Designing a nanobody against a bacterial transcriptional regulator

The target is a bacterial transcriptional regulator, or possibly one domain of it. The site is a loop rich in proline and charged residues, together with parts of two nearby helices.

Target sequence: MTDAELFRALGNDRRLQILAWLKDPTAHFPPQRDGDLIEDGVCGQLIAEKLGINASTLSEHMRVLQGCGLVIAKRIKQWTFYRRNGERLQALASIVGGI

Starting nanobody: QVQLQESGGGLVQAGGSLRLSCAGSGRTSSIYATAWFRQAPGKEREFVSSISKINGRMVYRDSVKGRFTIARDNAANAVYLQMNSLKPEDTAVYYCAASLRYYSYDYWGQGTQVTVSS

In silico complex, binder last:
Amino acid sequence: MTDAELFRALGNDRRLQILAWLKDPTAHFPPQRDGDLIEDGVCGQLIAEKLGINASTLSEHMRVLQGCGLVIAKRIKQWTFYRRNGERLQALASIVGGI
Amino acid sequence: QVQLQESGGGLVQAGGSLRLSCAGSGRTSSIYATAWFRQAPGKEREFVSSISKINGRMVYRDSVKGRFTIARDNAANAVYLQMNSLKPEDTAVYYCAASLRYYSYDYWGQGTQVTVSS
Repeated sequence: MTDAELFRALGNDRRLQILAWLKDPTAHFPPQRDGDLIEDGVCGQLIAEKLGINASTLSEHMRVLQGCGLVIAKRIKQWTFYRRNGERLQALASIVGGI
Repeated sequence: QVQLQESGGGLVQAGGSLRLSCAGSGRTSSIYATAWFRQAPGKEREFVSSISKINGRMVYRDSVKGRFTIARDNAANAVYLQMNSLKPEDTAVYYCAASLRYYSYDYWGQGTQVTVSS
């Protein structure tokens, strides 16, 4: 993964909003039926609904974020849950500071 | 079309207890979850606790676990926050919020002041 690809992944308002919500999911999402908001993350369907976008558009955003290691996906039953990769985001801060 | 009214705030000494109430009116049968948030002067509003109407699942902010208890009373159409072992750091305006959709908190009360003196 190049630094340019990483910055392109962050160059989208919806993806930045997703990361901001995933930083403190209990502040933004009510309790889920399945999956713990902190341990498992937020169900992709709920993220899509909160953004007002369809499932395929959300999947495309999450593929970009996951491909850069910025989110971690977990499958529970038929649903995919996403949580923020804080370690990767800390590394990103160092990359930005070194430009 | 849900109205929420908090009550039970006040001034209490550190180590003391308060019980906050969130009374709902209007289309309360559509509420999926109720939560408490708080905001201290100069700080961002933060999550305190939530309870799901669907399965009763309760969530707490780490700093209040073991001290605060959220509970729902269906007969009274109310949600309570029992706050024990209060600390000066708990001083804030406490807000009740209701979620009608699984992805947001849609309705908010006016807030009730909690002040914990040392």

Residues are numbered sequentially along each chain, not by an antibody scheme. Every structure and outcome here is a computed prediction, untested by experiment.

At the start, the nanobody's framework residues Phe37 and Phe47 rest on the target helix carrying Thr26 and Ala27. Its CDR loops surround the target's Pro30 and Pro31, and CDR3 also reaches the helix carrying Leu46, Glu49 and Lys50. All mutations are in the nanobody, and each step builds on the best design so far.

The first step is L100V/Y102R, in CDR3. Leu100 has no lasting target contact, while Tyr102 hydrogen-bonds to the target's Arg33. Predicted affinity increases, and both mutations are kept. Val100 also makes no lasting contact, Arg102 sits near the like-charged Arg33, and the nanobody's Tyr32 stops packing against Pro31. These contacts do not explain the gain, and neither mutation can be credited alone.

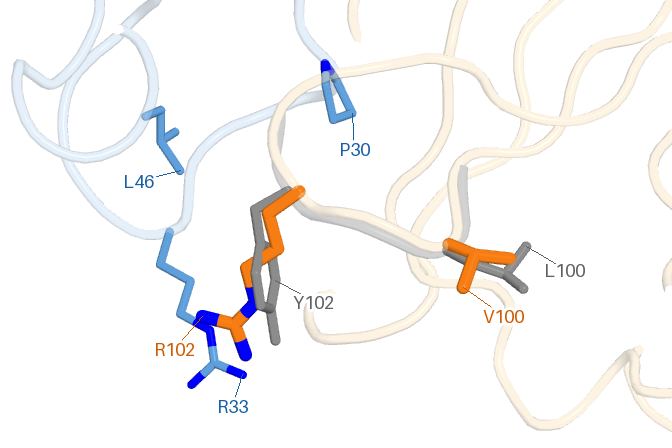
L100V/Y102R near the target's Pro30, Arg33 and Leu46, with old side chains in gray, new ones in orange and target residues in blue. Each close-up shows one of several predicted models, with close polar atoms joined by dashes; some don't hold up in repeat predictions, and the text doesn't count them.

S52R replaces a CDR2 serine that lies against the target's Pro31. Predicted affinity falls steeply, and the model finds no reliable binding arrangement. A long, positive side chain is probably a poor partner for a nonpolar proline ring, especially with the target's Arg33 nearby.

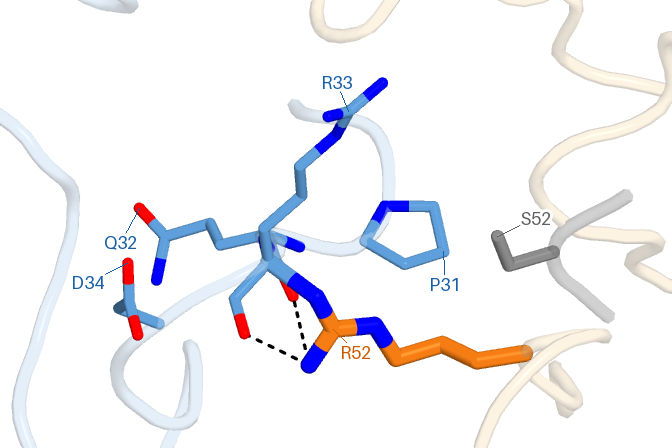
S52R beside the target's Pro31, Gln32, Arg33 and Asp34.

Y103F removes the hydroxyl from a CDR3 tyrosine that touches the target's Phe29, Leu46, Glu49 and Lys50 and makes a backbone hydrogen bond to that lysine. This is expected to reduce affinity greatly, and the nanobody can no longer be placed with confidence. The hydroxyl may suit this partly charged surface, though the contacts reveal no specific role for it.

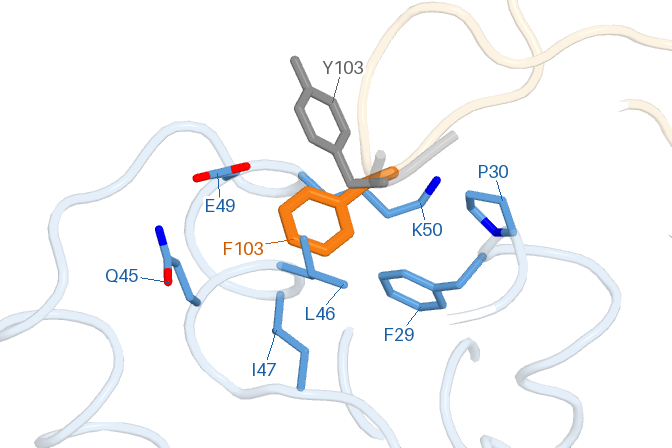
Y103F laid onto the earlier pose, near the target's Phe29, Leu46, Glu49 and Lys50.

I54E changes a CDR2 isoleucine that only grazes the target's Arg33. Predicted affinity rises, so Glu54 joins the best design so far. The glutamate lies along Arg33 and forms a salt bridge with it. The likely benefit is that a positive target residue now has an oppositely charged partner in place of a greasy neighbor.

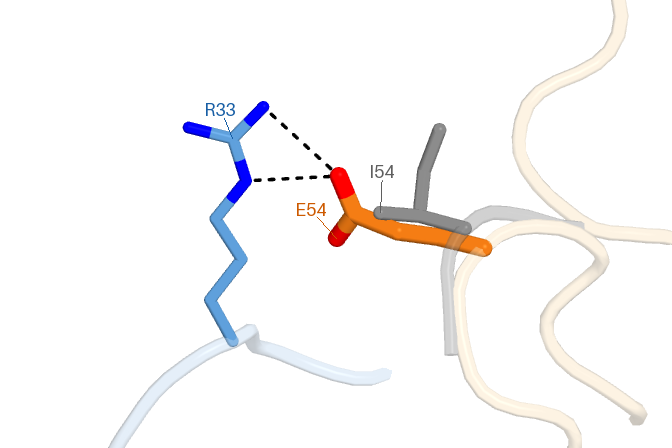
I54E beside the target's Arg33.

R102V/Y103R alters two adjacent CDR3 positions. Arg102 now leans on the target's Arg33, and Tyr103 spans Phe29 and the helix from Leu46 to Lys50. The pair is predicted to destabilize the complex severely, leaving no dependable pose. Losing the tyrosine is a plausible cause, given Y103F, but the valine may contribute.

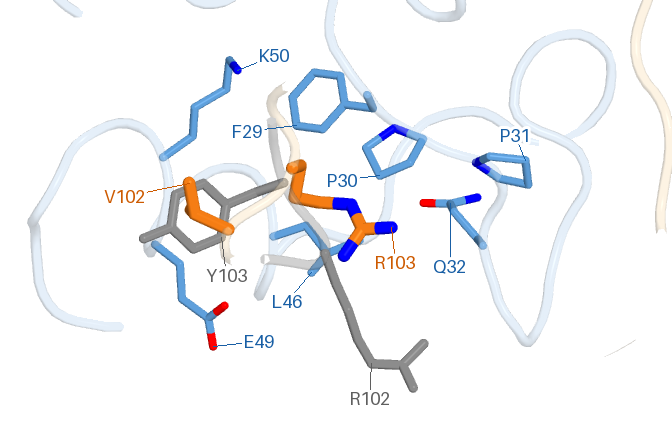
R102V/Y103R laid onto the earlier pose, near the target's Phe29, Leu46, Glu49 and Lys50.

E54G/S99R exchanges the glutamate paired with the target's Arg33, along with a CDR3 serine that touches Pro30. Predicted affinity decreases sharply, and the binding mode becomes uncertain. Glycine cannot make the salt bridge, and arginine may crowd the proline, so either could be responsible.

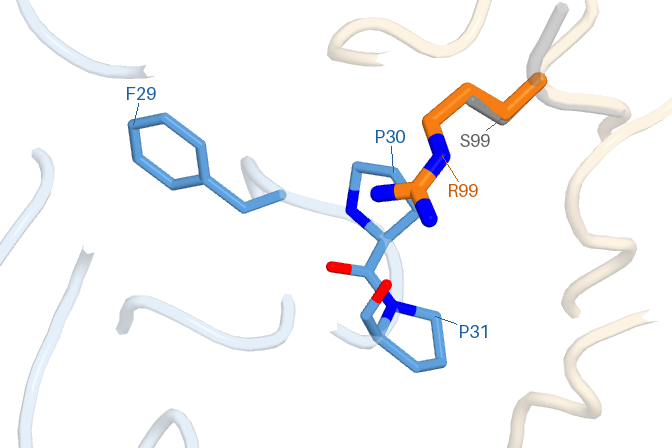
S99R from E54G/S99R, laid onto the earlier pose near the target's Phe29, Pro30 and Pro31.

S50W/R102Y changes a CDR2 serine resting on the target's Pro31 and returns the arginine beside Arg33 to its original tyrosine. A large fall in affinity is predicted, with no convincing placement. Since the starting design accommodates Tyr102, the bulky tryptophan is the likelier culprit, though it is not tested alone.

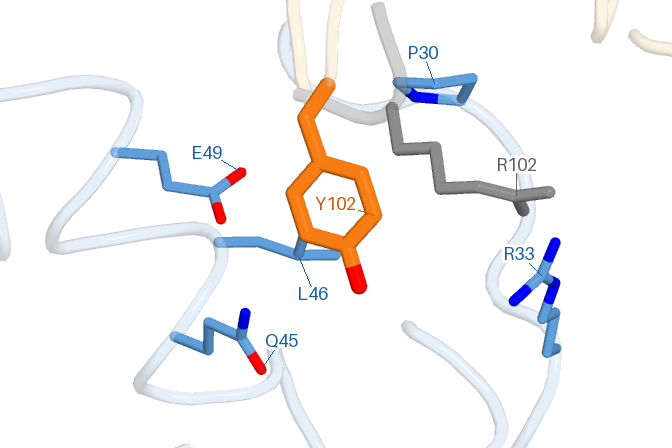
R102Y from S50W/R102Y, laid onto the earlier pose near the target's Pro30, Arg33 and Leu46.

S99K puts lysine in place of the serine against the target's Pro30. On its own, this mutation is expected to reduce affinity drastically, and no trustworthy complex emerges. The space beside the proline may be too tight for a long, charged side chain, which would also fit the earlier result with arginine.

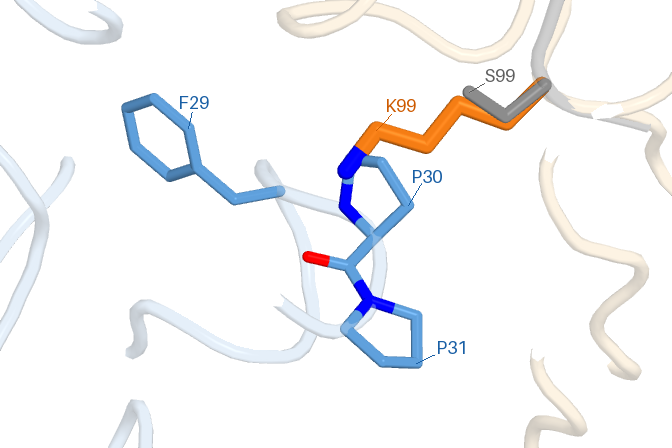
S99K laid onto the earlier pose, near the target's Phe29, Pro30 and Pro31.

S50L/S52M makes both CDR2 serines that touch the target's Pro31 larger and hydrophobic. Predicted affinity drops a long way, and the model cannot settle on a pose. Nonpolar groups generally suit proline, so the trouble may be shape or combined bulk.

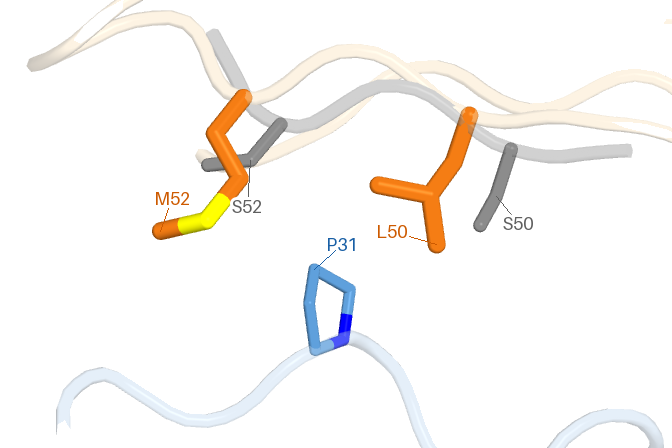
S50L/S52M around the target's Pro31.

Y103L puts an aliphatic side chain where tyrosine meets the target's Phe29, Leu46, Glu49 and Lys50. The predicted result is a major loss of affinity. Leucine keeps the backbone hydrogen bond and the packing with Leu46 and Glu49, and the nanobody's Ala33 gains contact with Pro31. However, packing with Phe29 and Lys50 disappears, suggesting that leucine is too small to cover this patch.

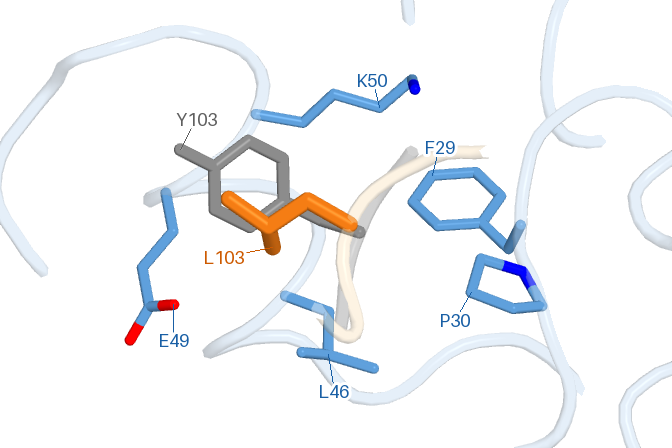
Y103L among the target's Phe29, Pro30, Leu46, Glu49 and Lys50.

R102H swaps the arginine lying against the target's like-charged Arg33 for histidine. Predicted affinity falls markedly. Histidine only brushes Pro30 and Leu46, and although the nanobody's Ala33 picks up Pro31, Tyr103 loses its contact with the target's Phe29. Position 102 may help hold its neighbor in place, so relieving an apparent repulsion need not pay off.

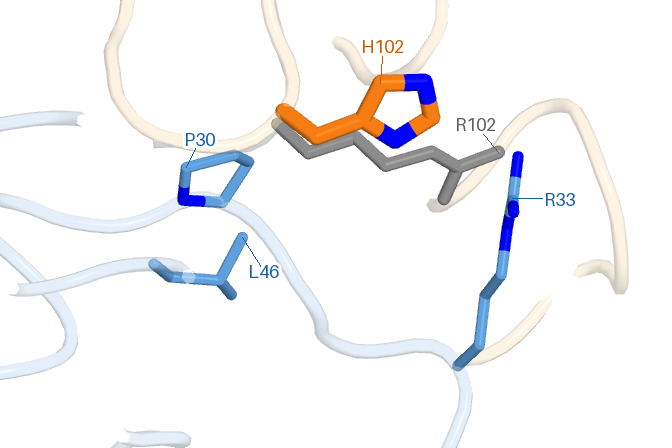
R102H near the target's Pro30, Arg33 and Leu46.

S99D brings a negative charge to the serine position facing the target's Pro30. It is predicted to destabilize the complex strongly, with no credible pose remaining. Both signs of charge have now fared badly here, probably because this spot needs something small and neutral.

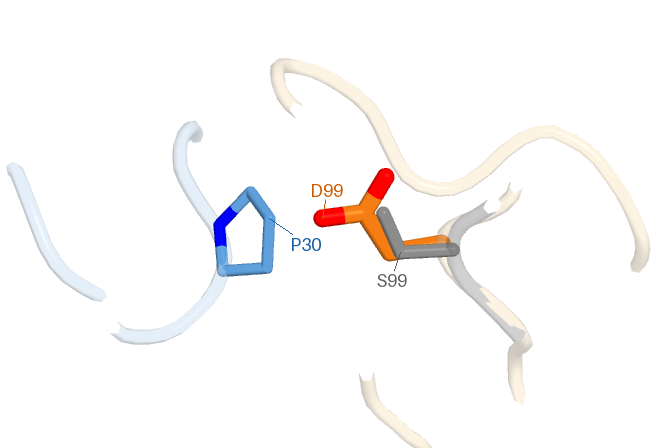
S99D laid onto the earlier pose, beside the target's Pro30.

V59T/Y103Q replaces a CDR2 valine touching the target's Pro31 and the tyrosine that bridges Phe29 and the Leu46 helix. Predicted affinity decreases substantially. Thr59 still touches Pro31, but Gln103 moves to different target residues, hydrogen-bonding to Asp34 and contacting Cys43 and Trp79. The nanobody's Phe47 also loses the target's Ala27. The pose seems to shift without the tyrosine, though the threonine's share is unknown.

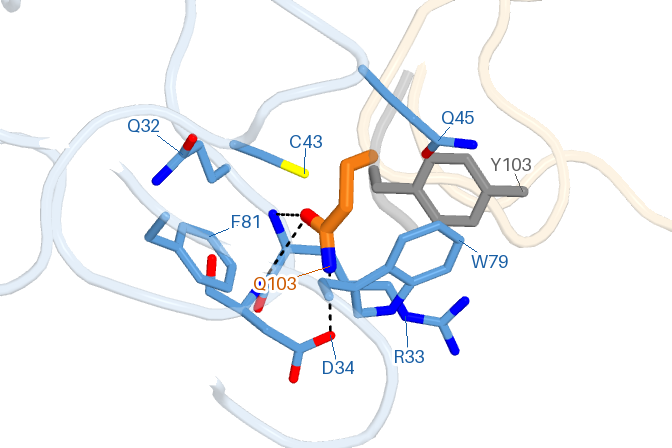
Y103Q from V59T/Y103Q, with the old binder laid onto the new pose near the target's Asp34, Cys43 and Trp79.

S50G/S52I changes the two serines against the target's Pro31, shrinking one and enlarging the other. The combination is expected to enhance affinity, and both mutations are carried forward. Ile52 packs against Pro31 while Gly50 scarcely reaches it. The nanobody's Arg57 gains a hydrogen bond to the backbone of the target's Arg33, and Phe47 loses contact with Ala27. Glycine may make room for isoleucine to fit the proline, which would explain the contrast with S50L/S52M, but neither mutation is tested alone.

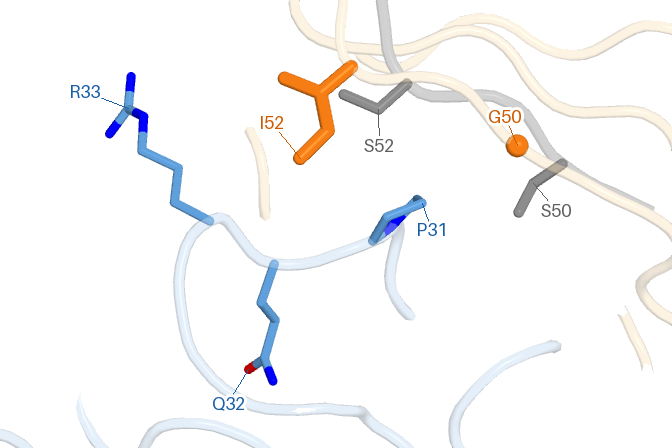
S50G/S52I beside the target's Pro31, Gln32 and Arg33.

Y103F/Y105R changes two CDR3 tyrosines: Tyr103, which reaches the target's Phe29 and the Leu46 helix, and Tyr105, which covers Phe29 and Pro30. Predicted affinity plunges, and the pose is uncertain. Y103F was already damaging by itself in an earlier design, so this says little about arginine at 105.

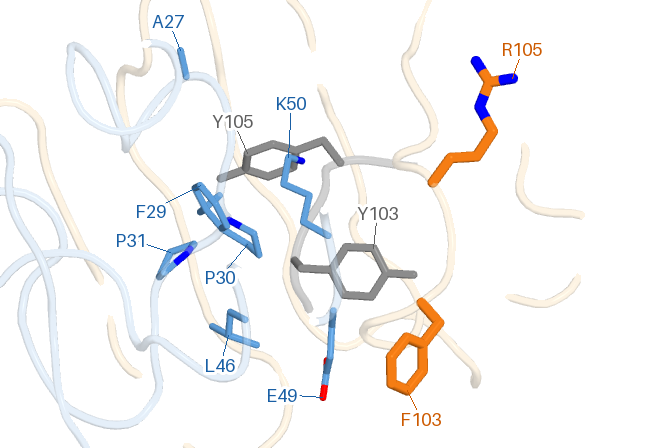
Y103F/Y105R laid onto the earlier pose, near the target's Phe29, Pro30, Leu46 and Lys50.

Y105F takes just the hydroxyl from the tyrosine on the target's Phe29 and Pro30. This is expected to reduce affinity greatly, and the model offers no reliable complex. Phenylalanine could in principle pack the same way, so the contacts leave the loss unexplained.

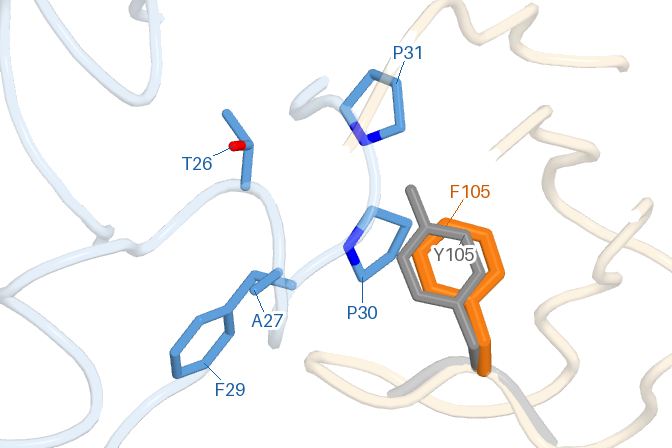
Y105F laid onto the earlier pose, near the target's Ala27, Phe29 and Pro30.

The best design overall carries S50G/S52I/I54E/L100V/Y102R. Its predicted affinity is far higher than that of the starting nanobody, and its interface is modelled with confidence.

Final nanobody: QVQLQESGGGLVQAGGSLRLSCAGSGRTSSIYATAWFRQAPGKEREFVSGIIKENGRMVYRDSVKGRFTIARDNAANAVYLQMNSLKPEDTAVYYCAASVRRYSYDYWGQGTQVTVSS

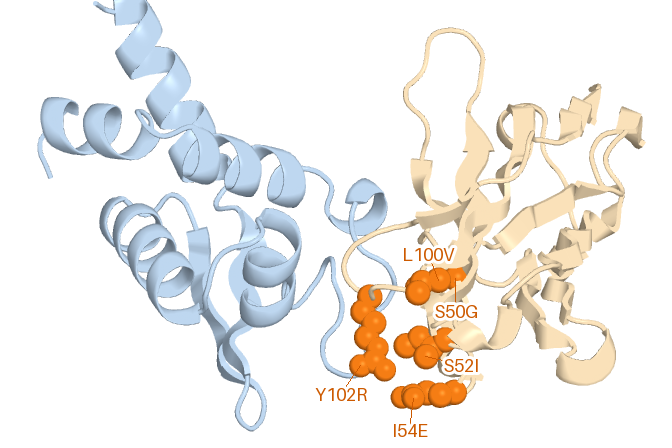
The whole final complex, with the target in pale blue, the nanobody in pale orange and side chains that differ from the start as orange spheres.

For this target, the predictions favor a close fit around its Phe29, Pro30 and Pro31. On the nanobody, that means tyrosines at 103 and 105, with Tyr103 also reaching the Leu46 helix, and a small, neutral serine at 99. Ile52, paired with Gly50, meets Pro31 alongside Val59. The nanobody's Tyr32 and Arg57 hydrogen-bond to the target loop's backbone, while Phe37 and Phe47 rest on the neighboring helix. The target's Arg33 is best served by an acidic partner at 54, although arginine at 102 is preferred to histidine despite its charge.

The predictions argue against charge at 99, arginine at 52 and mutation pairs that add bulk at 50. They also disfavor every replacement tried for Tyr103 or Tyr105, even one as conservative as phenylalanine.